User: The target is Type-4 uracil-DNA glycosylase from Pseudomonadota.

Target sequence: MEEMAMPAQSKSARAAKSERSSEALWDQEPRTLAELNALIAKAGPLVPGSTQPVFGEGPDHAEMVFVGEQPGDQEDLQGRPFVGPAGQLLARAMTEAGIERDEVYLTNAVKHFKFEERGKRRIHAKPTAGEVRHYRPWLMKEIDLVQPKLVVALGGTALLALAGKALPVTKARGPARFENRPGFVTVHPSYLLRVPDAQAKRRAYEDFVADLVQIRAMA

Starting binder: MTKEEVVQKLKEALEELMFLFGVVDGKGKSMDKSDFFTYLETNVNSILEKHGFKKFSPEFFDKLEEKNPNGIDKDLIVEELRKELEETN

Predicted structure:
């Protein structure tokens, strides 16, 4: 288990731990996103079966960081975040809100696709709180390396990762703070695809775009 | 709710899902098609369950995808949904 804060470790305990796992986070603190991503890749997935880790993408010093849940099927196959249907929906909503996708940093709380097979499909399986906790130190370091003005939580898993505790998106939606950094909480774009009622789905999309307009104004 | 009324709700859900996917009737990319039918399954089965109908199997949606090899054919999908509702309920 990774804590929200890194406890100090004795000299002998750290030496033994460095031989066995990435649980100590790192032997040398990563100074770049490339160094961080190499450490994540070396650690590997908690749940086997994904093709590859999927890292954050965007300018190294983007003003906005958007945090989703985990890679989906297309992200896992292509090795890029937010390229599947939820990612394409996000990009379209961003365009409507006046946000250039290429100018924001997009990442996920969990870096490896977790799925169950259902017929011929690989279906997202929600990360557990333990899995989110495992990736949280990597995510917080990722954000520290980017130094954004605003961090956006896309859905409950991202909110759990950023806040360090479970909060319902419906109550937390809107402006927030993550540690000492301004933030914003909204729904994950895949939620929009899962709303079954047509009118509710259309309204949820419009509300999502309105959130993005507010996010743009805050950055 | 009658079967005819449920079919109309399923049609509306299909249309709105197509809108969010950016899919035009009779078109679609093969890469996005598997994800489309995954979300279609979720949407359809949520509506069926809410209105007291038996959910459709994952195998039904696999076969539905196979019947749409060159894109998303809205009328074909609606007719297959209607048929499955009659056969399973």
């Amino acid at each position: 288990m990774e804590e929200m804060a890194m406890p100090a470790q004795s000299k002998s305990a750290r030496a033994a731990k460095s031989e066995r796992s990435s649980e100590a986070l790192w032997d040398q603190e990563p100074r770049t996103l490339a160094e961080l991503n190499a450490l994540i890749a070396k650690a590997g997935p908690l749940v086997p079966g994904s093709t590859q880790p999927v890292f954050g993408e965007g300018p190294d010093h983007a003003e906005m960081v958007f945090v989703g849940e985990q890679p989906g099927d297309q992200e896992d196959l292509q090795g890029r975040p937010f390229v599947g249907p939820a990612g394409q929906l996000l990009a379209r909503a961003m365009t409507e809100a006046g946000i250039e996708r290429d100018e924001v940093y997009l990442t996920n709380a969990v870096k490896h696709f977790k799925f169950e097979e259902r017929g011929k499909r690989r279906i997202h399986a929600k990360p557990t709180a333990g899995e989110v906790r495992h990736y949280r130190p990597w995510l917080m370091k990722e954000i520290d390396l980017v130094q954004p003005k605003l961090v956006v939580a896309l859905g409950g898993t991202a909110l759990l990762a950023l806040a360090g505790k479970a909060l319902p998106v419906t109550k937390a939606r809107g402006p927030a703070r993550f540690e000492n950094r301004p933030g914003f909480v909204t729904v994950h774009p895949s939620y929009l695809l899962r709303v079954p009622d047509a009118q509710a789905k259309r309204r949820a999309y419009e509300d999502f775009v309105a959130d993005l307009v507010q996010i743009r104004a805050m950055a | 709710m009658t079967k005819e009324e449920v079919v109309q709700k399923l049609k509306e859900a299909l249309e709105e899902l197509m809108f969010l996917f950016g899919v035009v009737d009779g078109k679609g990319k093969s890469m996005d098609k598997s994800d489309f039918f995954t979300y279609l399954e979720t949407n359809v089965n949520s509506i069926l369950e809410k209105h007291g109908f038996k959910k459709f199997s994952p195998e039904f949606f696999d076969k539905l995808e196979e019947k749409n090899p060159n894109g998303i054919d809205k009328d074909l999908i609606v007719e297959e949904l209607r048929k499955e509702l009659e056969e399973t309920n």

Reply: None of these binders has been made or tested; all structures and binding effects are predictions.

User: The first trial is Y39F, in the binder's second helix, where Y39 rests against target L193 and R194. Is the variant expected to keep, gain or lose binding?

Reply: It is likely to keep it. F39 touches the same two residues, so the hydroxyl appears dispensable. The starting binder remains the parent sequence, the best so far, on which each trial builds.

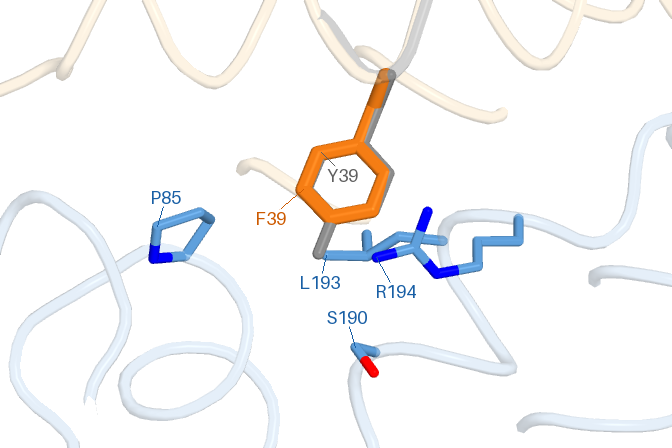
Y39F is shown with the old side chain gray, the new one orange, and target P85, S190, L193 and R194 blue. The close-ups each come from a single predicted structure, whose polar contacts are dashed; the discussion ignores those that don't recur across predictions.

User: Y39N replaces that same ring beside target L193 and R194. Is this variant predicted to bind less or more avidly than the parent sequence?

Reply: Less avidly, so Y39 stays. N39 reaches L193 but not R194, which suggests that a large side chain is needed to span both.

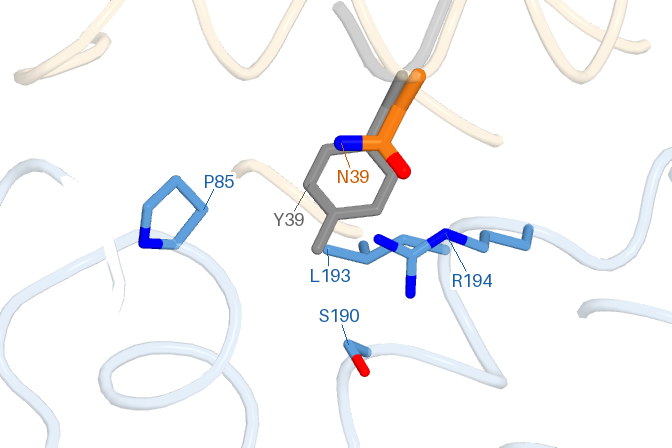
Y39N is shown with target P85, S190, L193 and R194.

User: E12K changes a first-helix residue that grazes target A198. Claim: the variant and the parent sequence have about equal predicted binding. True or false?

Reply: True, and the change is not kept. K12 also just grazes A198, while binder E16 loses its packing against target R202. Position 12 seems too peripheral for its charge to matter much.

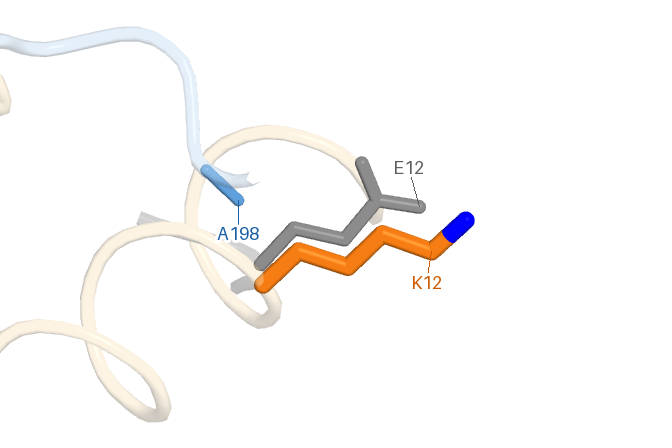
E12K is shown beside target A198.

User: The next trial combines E16V, G22V, D35F and E41D. Binder E16 lies against target A198, K201 and R202, forming a salt bridge with R202, and binder G22 brushes target R92. Binder D35 touches target P85 near the like-charged D73, and binder E41 pairs with target R118 and R121. Should binding hold, rise or fall?

Reply: It is predicted to fall sharply, so all four are discarded. V16 keeps its neighbors without the salt bridge, and D41 pairs only with R118. V22 still brushes R92, while F35 contacts target D73, Q74 and P85. The two lost salt bridges may contribute, but no single change can be blamed.

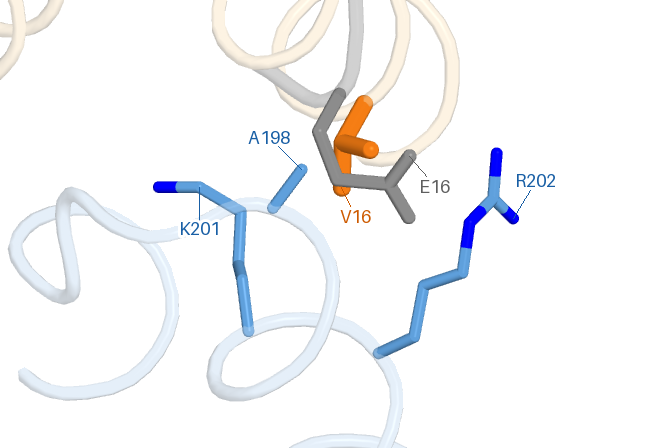
E16V is shown with target A198, K201 and R202.

User: K9L replaces a first-helix lysine that forms a salt bridge with target D197. Is modelled binding weaker or stronger than for the parent sequence?

Reply: It is about the same, and K9 stays. L9 makes no lasting target contact, so that salt bridge probably adds little.

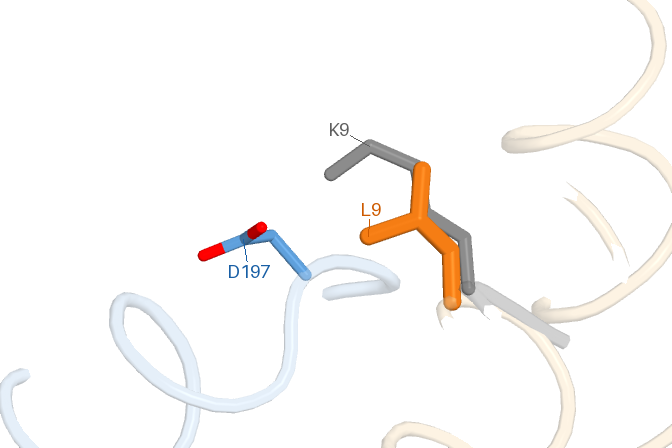
K9L is shown beside target D197.

User: Now come E16M, M31V, D32Q and D35S. Binder E16 contacts target A198, K201 and R202, and binder D35 touches target P85 near D73. Binder loop residues M31 and D32 have no stable target partners. Claim: predicted binding stays about level. True or false?

Reply: False; the variant is predicted to bind better and becomes the parent sequence. M16 retains all three neighbors without the salt bridge, and V31 stays out of contact. Q32 reaches target G84 and P85, and S35 touches P85 without placing a negative charge near D73. Added loop packing and reduced repulsion are plausible reasons, though this trial cannot separate them.

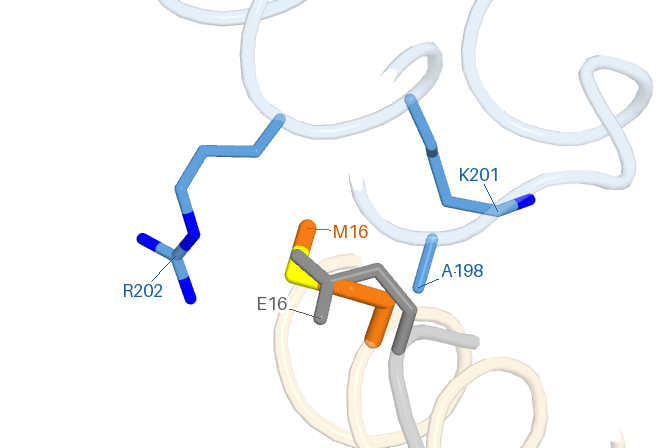
E16M is shown with target A198, K201 and R202.

User: L17I alters a first-helix leucine that rests on target L193. Is the variant expected to keep, gain or lose binding?

Reply: It is likely to lose a great deal, so L17 stays. I17 misses L193 and only skims target K201. Isoleucine branches closer to the backbone, so shape appears to matter here beyond hydrophobicity.

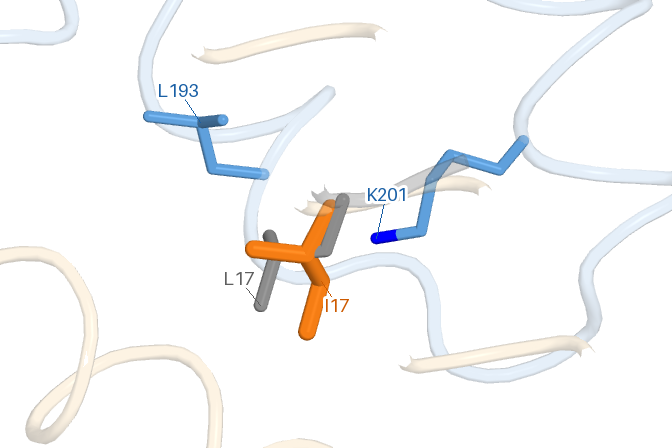
L17I is shown with target L193 and K201.

User: N43G is in the second helix. Binder N43 touches target P196 and hydrogen-bonds to target K201 and the L193 backbone. Should the variant bind less or more avidly?

Reply: Less avidly, by prediction, and N43 is retained. G43 makes neither hydrogen bond and hardly reaches P196. Those losses probably explain the result, and glycine may also loosen the helix.

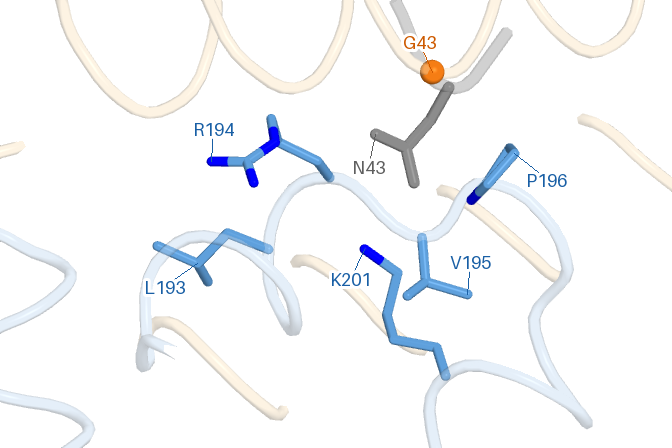
N43G is shown with target L193 through P196 and K201.

User: D62S replaces a third-helix aspartate that forms a salt bridge with target R121. Claim: this variant and the parent sequence bind about equally. True or false?

Reply: True, as modelled, and the parent sequence stands. S62 has no persistent target contact. Binder E65 also pairs with R121, which may make D62 expendable.

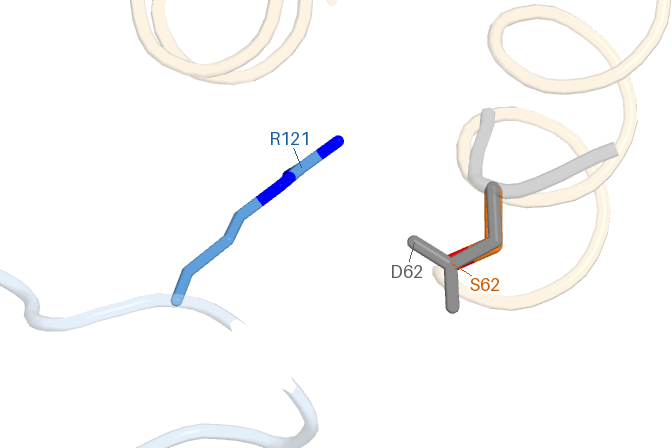
D62S is shown beside target R121.

User: M16N changes the methionine lying against target A198, K201 and R202. Is binding expected to hold, rise or fall?

Reply: It is expected to fall steeply, so M16 stays. N16 touches A198 and K201 but trades packing against R202 for a hydrogen bond. Binder Q32 also loses target P85, and binder N43 loses target P196. A short polar residue probably covers this patch less well than the longer methionine or glutamate.

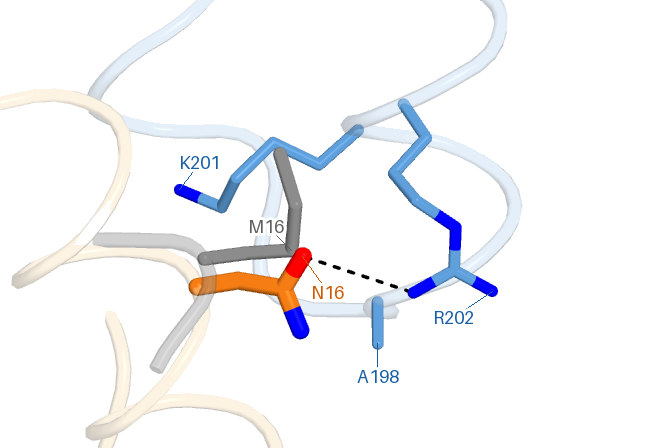
M16N is shown with target A198, K201 and R202.

User: A13S alters a first-helix alanine in faint contact with target P196 and A198. Is predicted binding weaker or stronger?

Reply: Stronger, and this variant becomes the parent sequence. S13 hydrogen-bonds to the backbone of target P196. The likely advantage is a new polar anchor with very little added bulk.

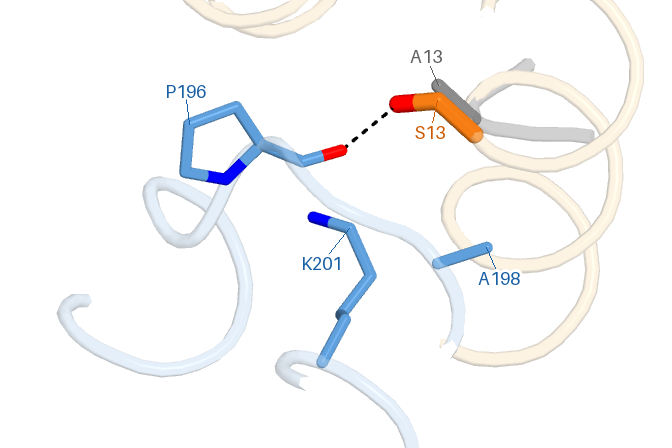
A13S is shown with target P196, A198 and K201.

User: Consider M16E, M18L, Q32F and N43S together. Binder M16 covers target A198, K201 and R202, while binder M18 has no stable partner. Binder Q32 touches target Q74, G84 and P85 and hydrogen-bonds to the V83 backbone. Binder N43 bonds to target L193 and K201 beside P196. Claim: predicted binding is about unchanged. True or false?

Reply: False; it is predicted to be worse, and none is kept. E16 restores the R202 salt bridge, and L18 stays out of contact. F32 adds target Q88 but gives up the V83 bond, while S43 touches P196 without either hydrogen bond. The missing bonds may outweigh the gains, in line with N43G, though the changes are not isolated.

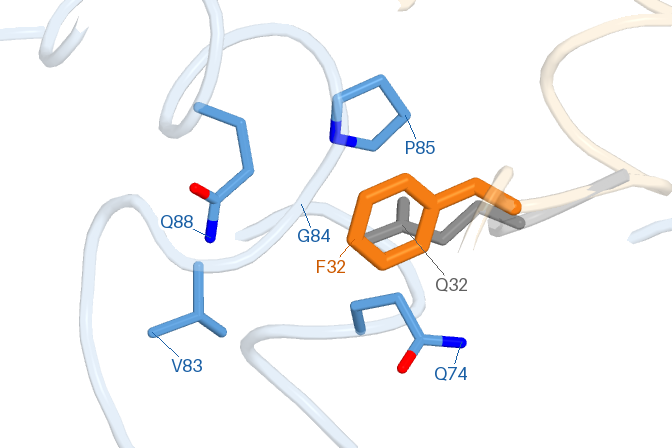
Q32F is shown with target Q74, V83, G84, P85 and Q88.

User: Another trial combines F19W, L20V, S35E and Y39M. Binder F19 touches target Y205, and binder L20 nestles among target L89, L192, L193, K201 and Y205. Binder S35 grazes target P85, and binder Y39 spans target L193 and R194. Should the variant keep, gain or lose binding?

Reply: It is likely to lose binding, so the parent sequence stands. V20 no longer reaches L192 or Y205, binder L17 loses target L193, and E35 returns a negative charge near target D73. W19 and M39 keep their neighbors, and W19 adds a backbone hydrogen bond to target R92. Poorer hydrophobic filling and renewed repulsion could each contribute.

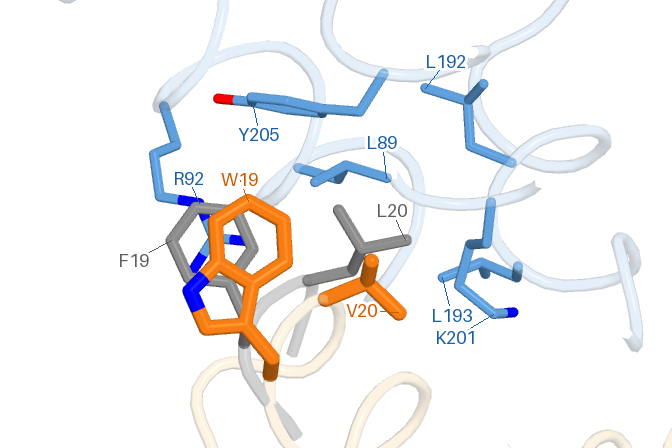
L20V and F19W are shown with target L89, R92, L192, L193, K201 and Y205.

User: Take E12R, S13F, S46R and E65D. Binder E12 skims target A198, binder S13 bonds to the target P196 backbone, binder S46 rests on that proline, and binder E65 pairs with target R121. Is the variant predicted to bind less or more avidly?

Reply: Far less avidly, and the set is dropped. No reliable bound arrangement emerges, so contacts cannot explain the result. Crowding by F13 near P196 is only a guess.

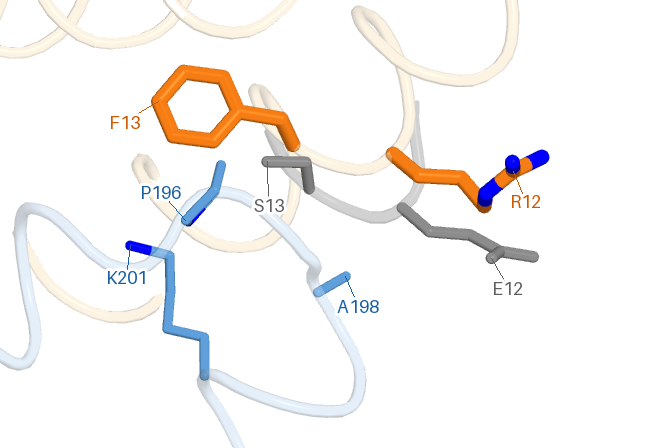
S13F and E12R are shown with target P196, A198 and K201.

User: P58E changes a third-helix proline with no lasting target contact. Claim: the variant and the parent sequence bind about equally. True or false?

Reply: True, by prediction, so it is not adopted. E58 forms a salt bridge with target R118. Meanwhile binder V31 meets target Q74, and binder Q32 gains a hydrogen bond to target Q88 but loses Q74, V83 and G84. The gains and losses may cancel.

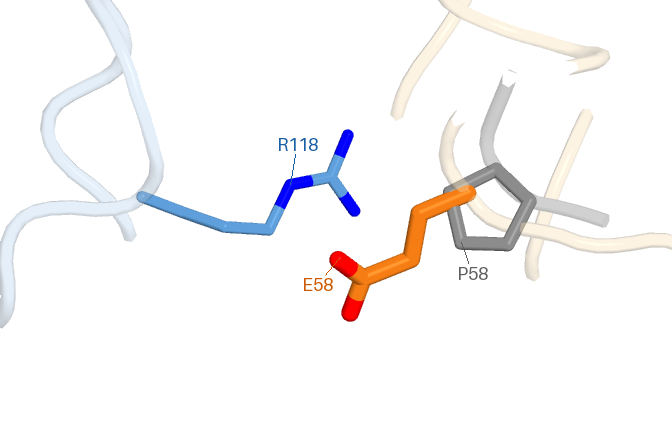
P58E is shown beside target R118.

User: Which design is best overall?

Reply: The best predicted binder carries A13S, E16M, M31V, D32Q and D35S, and its interface is modelled with confidence.

Its sequence: MTKEEVVQKLKESLEMLMFLFGVVDGKGKSVQKSSFFTYLETNVNSILEKHGFKKFSPEFFDKLEEKNPNGIDKDLIVEELRKELEETN

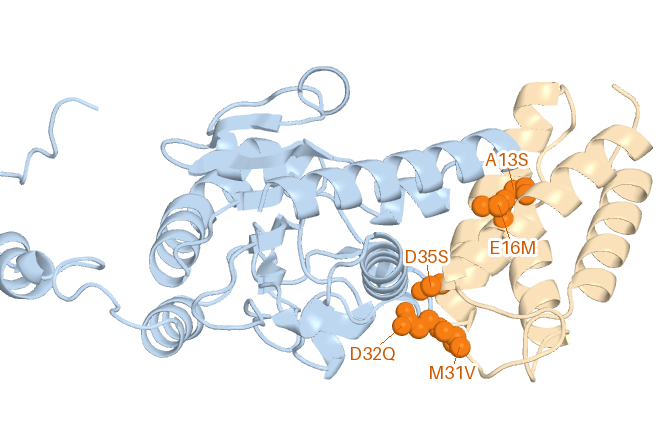
The whole complex is shown with the target pale blue, the binder pale orange, and side chains that differ from the start as orange spheres.

User: What does this target want from a binder?

Reply: The predictions favor close hydrophobic packing around target L193, supplied by binder L17, L20, F21 and Y39. Position 17 strongly prefers leucine to isoleucine, and position 39 accepts tyrosine or phenylalanine. Binder position 16 suits a long side chain such as methionine, lying along target A198, K201 and R202.

Around that core, they favor hydrogen bonds to the target's backbone: binder S13 to P196, N43 to L193 and, less certainly, Q32 to V83. Individual salt bridges from binder positions 9, 58 and 62 make little predicted difference.

They argue against asparagine at binder position 16 or 39 and glycine at 43. Combined trials also caution, more tentatively, against shortening binder L20, placing a bulky residue at 13, or putting a negative charge at 35 beside target D73.